Interviewer: How does a small protein grip a site that mixes oily side chains, exposed backbone and charged arginines? That is the problem on this bacterial methylated-DNA--protein-cysteine methyltransferase.

The target is: MRLYEMDTPIGRLGLVESARGVIKVLLPGDAFEHPVHAQEARTAAAHQLEEYFAGTRREFTVPLDLDGLTPFRARALHTLSQVPYGETVTYAELAHAAGSPKAVRAAGSACATNPLPLFIPCHRVLRADGSLGGYRGGERAKRFLLALEGINV

The starting 66-residue minibinder is: MDMEKLKKLSYKEKLEKTLDIMIAYFKAIGISAEEALETIANAKFTEEELEAQAEYKYKLLMRALQ

In silico complex, binder last:
Amino acid sequence: MRLYEMDTPIGRLGLVESARGVIKVLLPGDAFEHPVHAQEARTAAAHQLEEYFAGTRREFTVPLDLDGLTPFRARALHTLSQVPYGETVTYAELAHAAGSPKAVRAAGSACATNPLPLFIPCHRVLRADGSLGGYRGGERAKRFLLALEGINV
Amino acid sequence: MDMEKLKKLSYKEKLEKTLDIMIAYFKAIGISAEEALETIANAKFTEEELEAQAEYKYKLLMRALQ
Repeated sequence: MRLYEMDTPIGRLGLVESARGVIKVLLPGDAFEHPVHAQEARTAAAHQLEEYFAGTRREFTVPLDLDGLTPFRARALHTLSQVPYGETVTYAELAHAAGSPKAVRAAGSACATNPLPLFIPCHRVLRADGSLGGYRGGERAKRFLLALEGINV
Repeated sequence: MDMEKLKKLSYKEKLEKTLDIMIAYFKAIGISAEEALETIANAKFTEEELEAQAEYKYKLLMRALQ
């Protein structure tokens, strides 16, 4: 596993990648408890994130390595990956689309434990009243990402 | 650009410098000034968020010039 670090408008991020794809995005304050080798050269995933933060990329095409998910988490993250740039869904809508409309707390947990924020856009999930809800990178980061995408909250 | 000096400017001066940096970045990657202004206008940034964007774009611009 290789770790590439980059400065962004939401703080310093880490990208953990394997030969199969992006394993984890480390938001500011996140830890990664496995051994990694330093990645000095900018990866394809890092390049796409640079374009996203610059406002010139709306979709990602790099491989993602989503191993070890429960069926519900897998469906929730898959549903999230389909929420378009500049659009939002509620936690209830996410739960419903993931096959369990009563599992709103579990949908929130899937967002909070999302291994690949940005690539899987958990920042695009809001409370029913339009308020932000939580985000592992913090409320300011979530607000910034939504603002970048043209969403005023 | 010295981002610490940018923070000491008046609001109007900060906004002008921030927009100049963002437009310079877009031009460097081949986007017209008209498209750059449209892209900037579509975002819903606060002043603080706009400054963070300008700082980020300045870093990208400086790397591209190396």

Designer: It has to cover nonpolar surface without stranding polar groups. Every structure and binding outcome here is computed, and none is measured.

Interviewer: Would the binder mutant K44Y/Q53I be a stronger or weaker candidate?

Designer: Far weaker, by prediction. The binder's loop residue K44 makes backbone hydrogen bonds to target R143 and A147, while its Q53 bonds to target F53's backbone. Isoleucine's side chain cannot make that bond, which may contribute, but the mutant has no reliable pose.

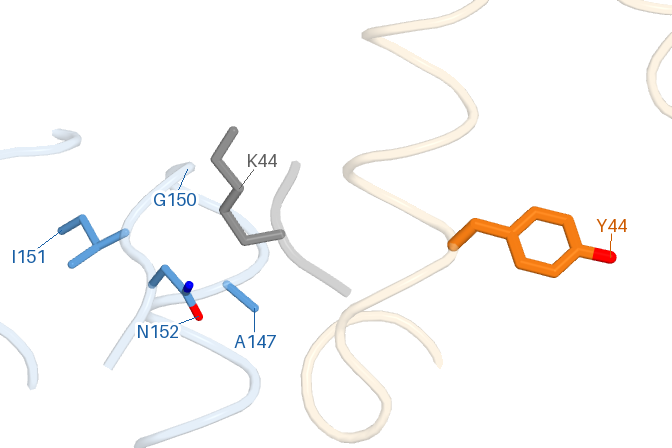
K44Y is overlaid on the earlier pose near target A147, G150, I151 and N152, with the old side chain gray, the new orange and the target's residues blue. Throughout, dashed lines are the polar contacts of just the one model drawn; the description keeps to bonds found in a majority of the models.

Interviewer: Can L60Y/R63K be regarded as beneficial?

Designer: No, it is predicted to be very detrimental. On binder helix 4, L60 rests against target E50 and R63 forms a salt bridge with it. Lysine keeps the charge, so altered reach or tyrosine's bulk may explain the uncertain docking.

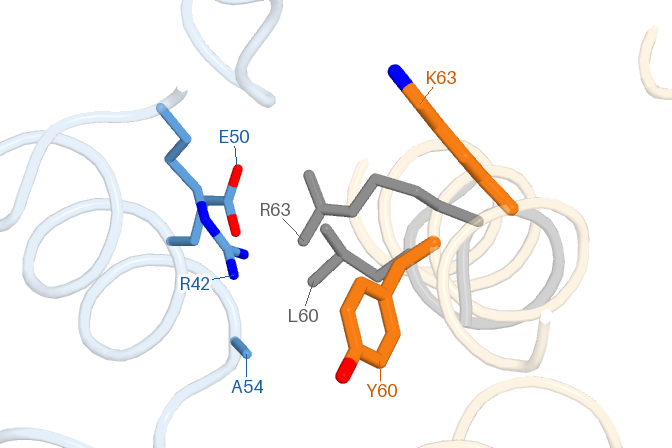
L60Y/R63K is overlaid on the earlier pose near target R42, E50 and A54.

Interviewer: Pick the word for K44S/Q53M: stronger or weaker?

Designer: Weaker, as modelled, with no settled placement. Serine has little of the chain that K44 lays along target G150 to N152, and methionine lacks glutamine's hydrogen-bonding amide. Either loss could matter.

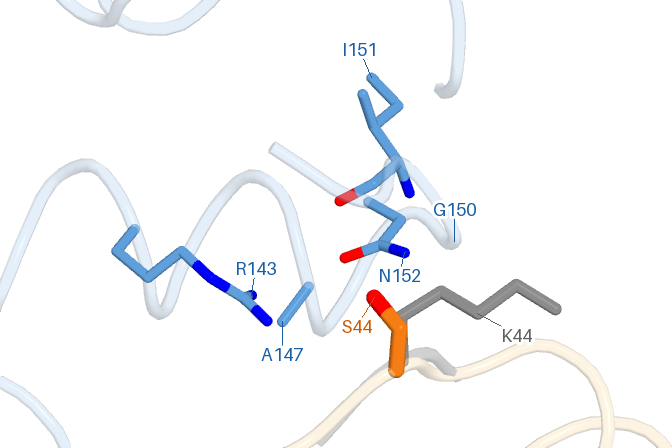
K44S is shown with target R143, A147, G150, I151 and N152.

Interviewer: Would A43F/E49V be stronger or weaker?

Designer: Weaker, the prediction suggests. Valine removes the binder's salt bridge from E49 to target R143, while phenylalanine enlarges a loop residue that only grazes target A147. Without a dependable pose, the cause is unclear.

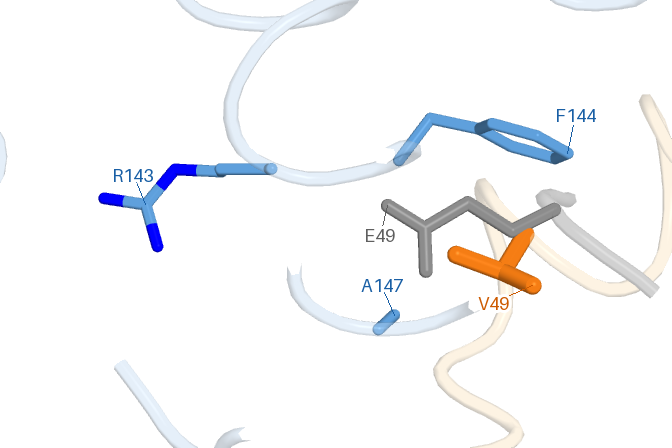
E49V is shown with target R143, F144 and A147.

Interviewer: Does F26Y/A52I count as beneficial?

Designer: Yes, predicted binding improves, and this becomes the working design. On binder helix 2, F26 lies against target T56, whereas Y26 hydrogen-bonds to target A54's backbone. On helix 4, A52 scarcely reaches target P9, whereas I52 covers both P9 and F144. The added hydroxyl and the larger nonpolar side chain may each help.

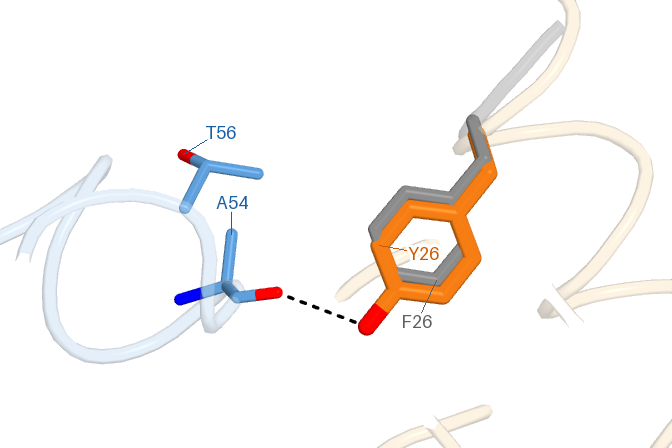
F26Y is shown with target A54 and T56.

Interviewer: Which word fits F45S/E48R/Q53S/R63M, stronger or weaker?

Designer: Weaker, by a large computed margin, and no convincing pose emerges. Serine removes the binder ring covering target F144, A147 and L148. Target R140 and E50 lose their complementary charges, and binder S53 may be too short to reach target F53.

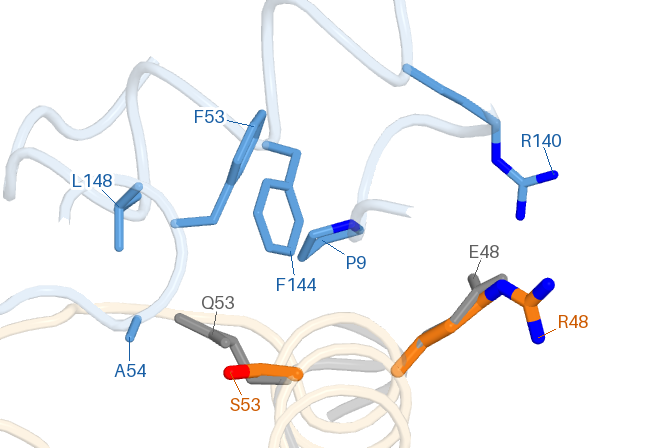
Q53S/E48R is overlaid on the earlier pose near target F53, R140 and F144.

Interviewer: Would A33S/E34P make a stronger or weaker candidate?

Designer: Far stronger in the prediction, so both swaps join the working design. Neither original residue has a steady target contact. Now binder S33 just brushes target G55, P34 has no steady partner, and binder K44 trades its backbone bond to target A147 for one to N152. These contacts hardly explain the gain, though proline may steady the start of binder helix 3.

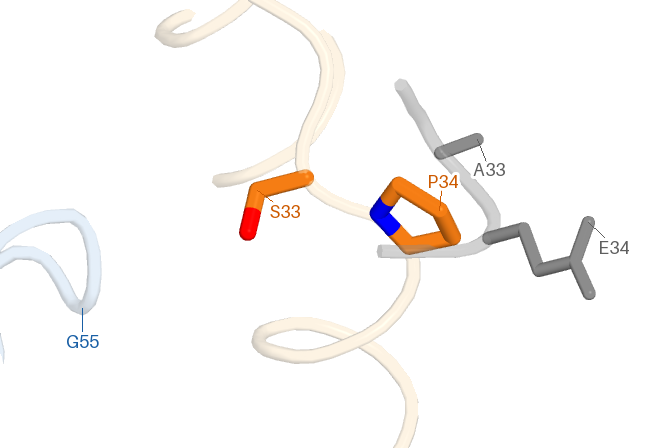
A33S/E34P is shown near target G55, with the old binder overlaid on the new pose.

Interviewer: Is F45V/Q53M/Y56V/L60K beneficial?

Designer: No, modelled binding suffers badly and the docking becomes uncertain. Binder F45 covers the target's F144 patch, and binder Y56 covers target T8, P9 and F53. Valines probably underfill both places. The other swaps alter side chains lying against target F144, E50 and A54.

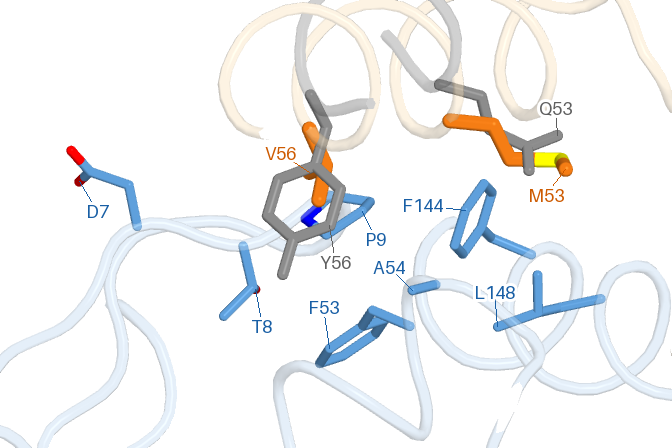
Y56V/Q53M is overlaid on the earlier pose near target T8, P9, F53 and F144.

Interviewer: Stronger or weaker for E49Q/Y56A?

Designer: Much weaker in the model, with no trustworthy pose. Glutamine keeps binder E49's size beside target F144, but alanine strips away the ring against target P9 and F53. I suspect the ring, although the pair does not isolate it.

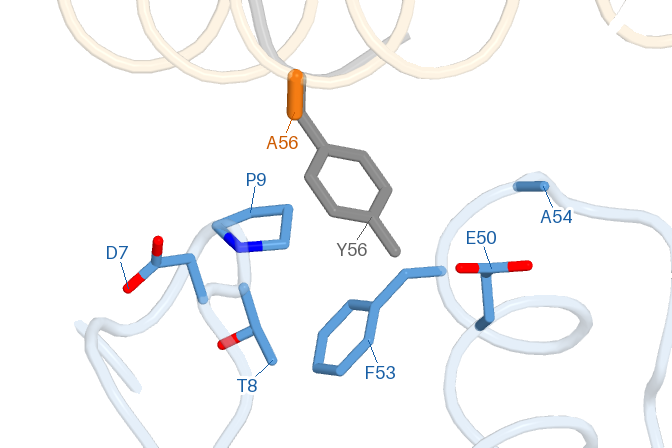
Y56A is overlaid on the earlier pose near target T8, P9 and F53.

Interviewer: Would A43T/K44T/I52L/L60I be stronger or weaker?

Designer: Far weaker, it seems from the model, which cannot place it reliably. Branched threonines may distort the binder loop beside target N152. The other swaps keep their oily character but change shape against target P9, E50 and A54.

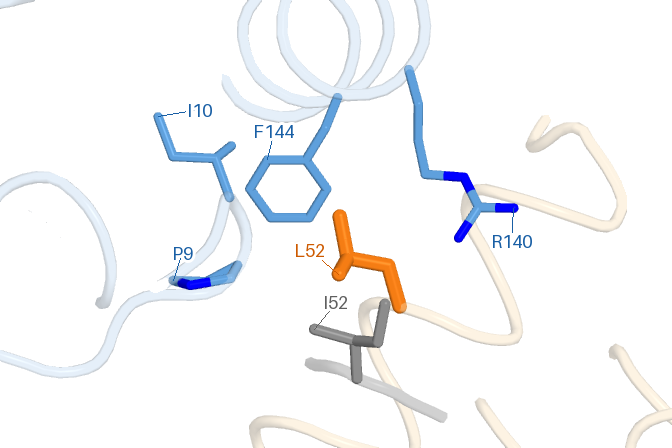
I52L is shown with target P9, I10, R140 and F144.

Interviewer: Can S33N/K44S be called beneficial?

Designer: No, it is expected to be highly detrimental. Binder S33 only skims target G55, while binder K44 lies along target N152 and bonds to it through the backbone. Serine retains that backbone, so lost packing or altered loop shape may be why no clear pose survives.

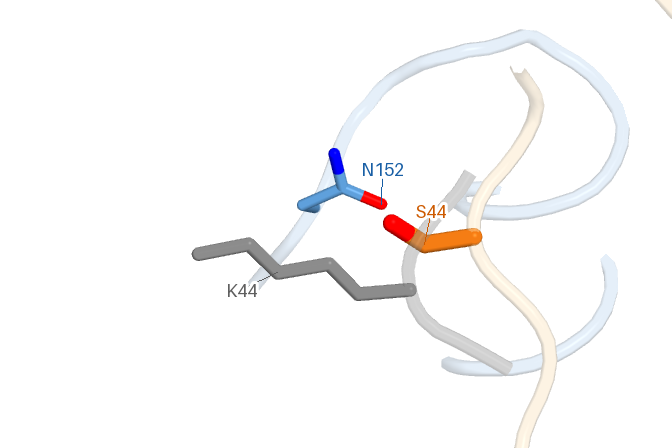
K44S is overlaid on the earlier pose near target N152.

Interviewer: Choose a word for I40E/F45Y/E48D/Y56N: stronger or weaker?

Designer: Weaker, sharply so by prediction, with doubtful docking. Binder E40 and Y45 would bring a charge and a hydroxyl near oily target L148, D48 shortens the acid facing target R140, and N56 gives up the ring on target P9. Poorer nonpolar coverage is a plausible cause.

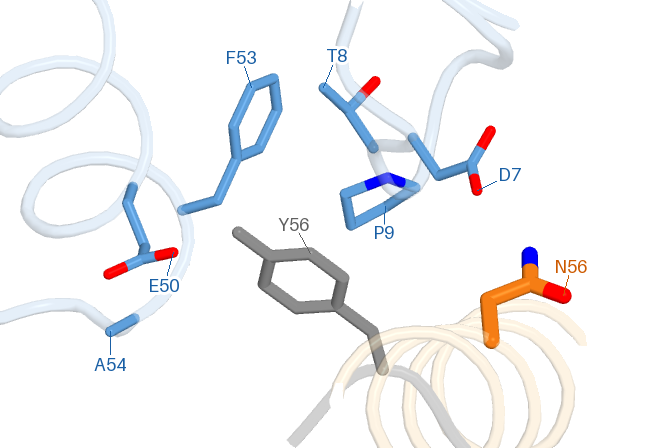
Y56N is overlaid on the earlier pose near target T8, P9 and F53.

Interviewer: Would K44L/E48D be a stronger or weaker candidate?

Designer: Far weaker, as computed, with placement unresolved. Leucine puts a branched, uncharged side chain where lysine meets polar target N152, perhaps a poor match. Aspartate shortens a binder acid that already hardly reaches target R140.

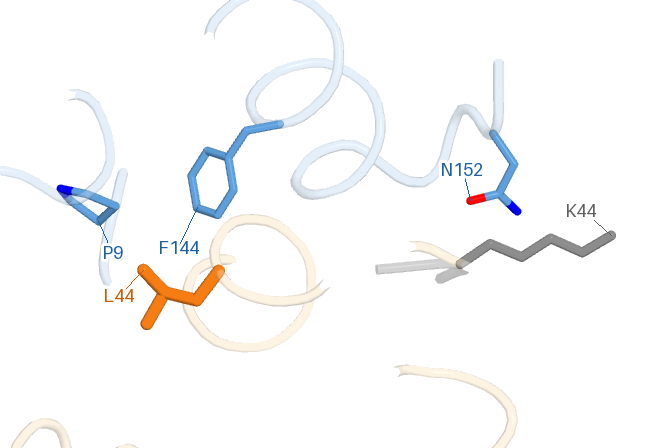
K44L is overlaid on the earlier pose with target P9, F144 and N152.

Interviewer: Can L6F/E49G be regarded as beneficial?

Designer: No, predicted binding falls steeply, without a credible pose. L6, on binder helix 1, has no steady target contact, while binder E49 leans on target F144. Glycine removes that packing with nothing to replace it, and phenylalanine might disturb the binder's own fold, so the cause stays open.

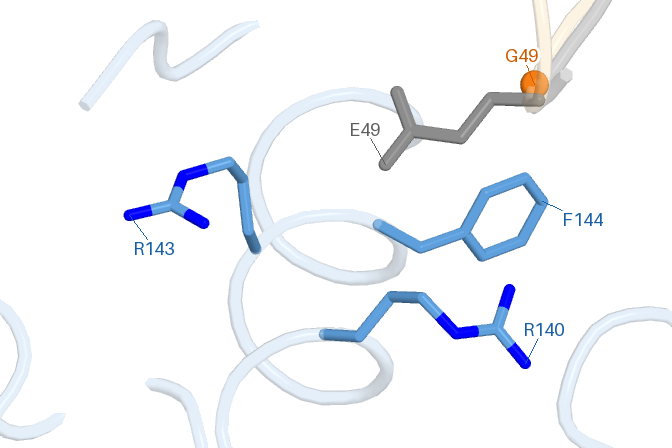
E49G is overlaid on the earlier pose near target R140, R143 and F144.

Interviewer: Which describes S33F/A36Y, stronger or weaker?

Designer: Weaker, according to the model. Binder F33 now rests on target T56, and Y36, on binder helix 3, meets target G55 as alanine does. Packing also grows against target L148 and F144, so the contacts do not explain the decline.

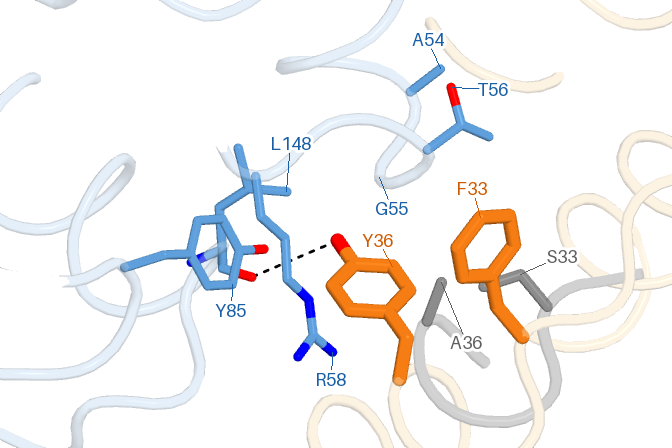
A36Y/S33F is shown with target A54, G55 and T56.

Interviewer: Would E47D/E49G/Q53Y/K59S be stronger or weaker?

Designer: Stronger, by prediction, and all four helix 4 swaps enter the working design. Binder Q53 lies against target F144, whereas Y53 covers both P9 and F144 and hydrogen-bonds to target F53's backbone. That ring may make up for the F144 packing that E49G gives up. Binder positions 47 and 59 have no steady contact before or after. The pose also shifts: binder E35 and T39 engage target T56 and G55 as binder Y26 and I31 let go, so no single swap earns the credit.

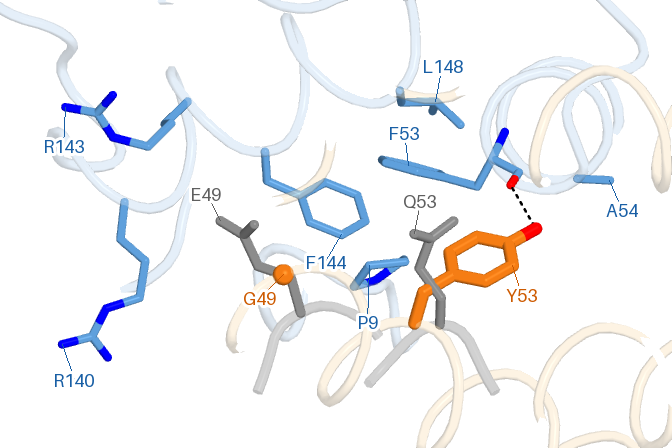
Q53Y/E49G is shown with target P9, F53, R143 and F144.

Interviewer: Does M3F/K57I count as beneficial?

Designer: No, it is predicted to be inconsequential, and the working design stays. Binder position 3 has no steady contact either way, and I57 sits against target A54, which K57 only grazes. Binder Y26 and I31 regain contacts while E35 and T39 lose theirs, possibly an even trade.

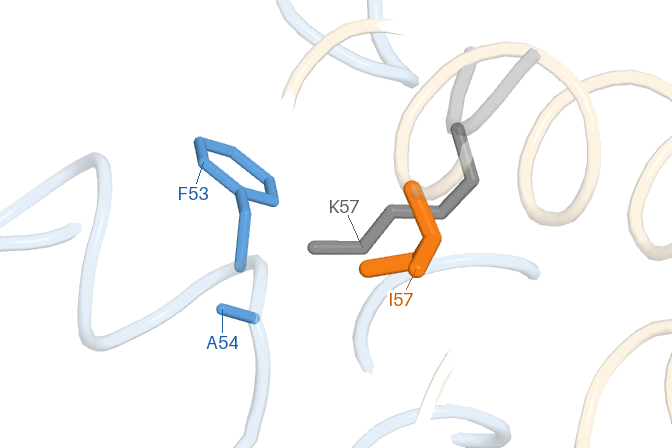
K57I is shown with target F53 and A54.

Interviewer: Pick the word for K44S/F45I: stronger or weaker?

Designer: Much weaker, as modelled, with no secure pose. Binder K44 runs along target G150 to N152, and binder F45 covers target F144, A147 and L148. Serine and isoleucine probably fit these surfaces less fully.

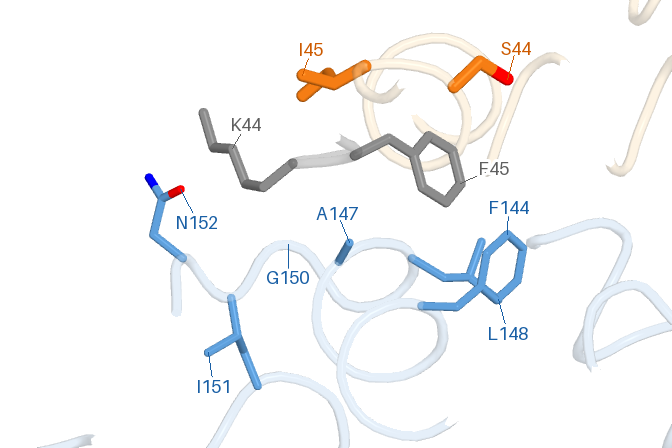
K44S/F45I is overlaid on the earlier pose near target F144, A147, L148 and N152.

Interviewer: Would A36L/Y56E be stronger or weaker?

Designer: Far weaker in the prediction, and its placement is uncertain. Glutamate puts a charge where the binder's ring covers target T8, P9 and F53. Leucine may also crowd target A54 to T56, which alanine just skims.

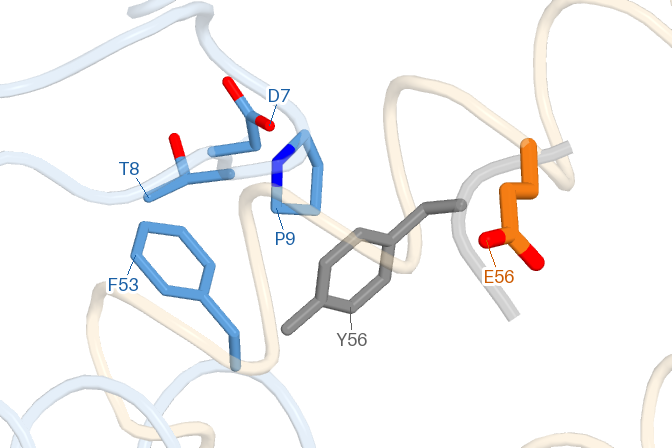
Y56E is overlaid on the earlier pose near target D7, T8, P9 and F53.

Interviewer: Which design comes out best overall?

Designer: The one carrying F26Y/A33S/E34P/E47D/E49G/A52I/Q53Y/K59S, predicted to bind far better than the start, with a confidently modelled interface.

Its sequence is: MDMEKLKKLSYKEKLEKTLDIMIAYYKAIGISSPEALETIANAKFTDEGLEIYAEYKYSLLMRALQ

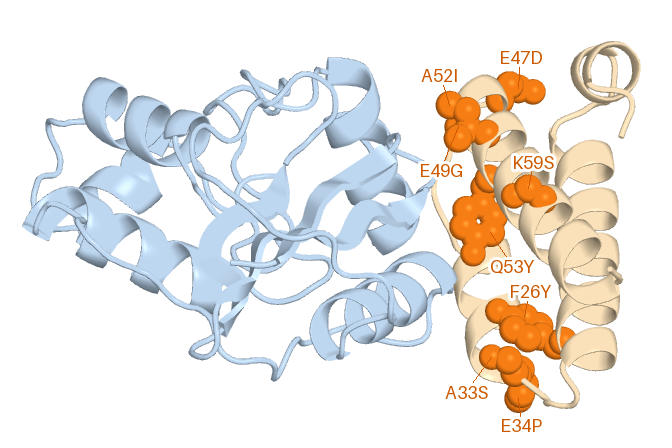
The final complex shows the target in pale blue and the binder in pale orange, with side chains that differ from the start as orange spheres.

Interviewer: What does this target want from a binder?

Designer: The predictions favor rings and oily side chains over its nonpolar surface: binder F45 on target F144, A147 and L148, and binder I52, Y53 and Y56 around target P9. They favor polar partners alongside, with binder Y53 and T39 bonding to target backbone, binder K44 following target G150 to N152, and binder E48 pairing with target R140. Binder S33 and P34 are favored together despite little contact.

They disfavor replacing binder K44, F45 or Y56, and adding bulk at binder positions 33 and 36 together. Every mutant combines swaps, so each single-position preference remains an inference.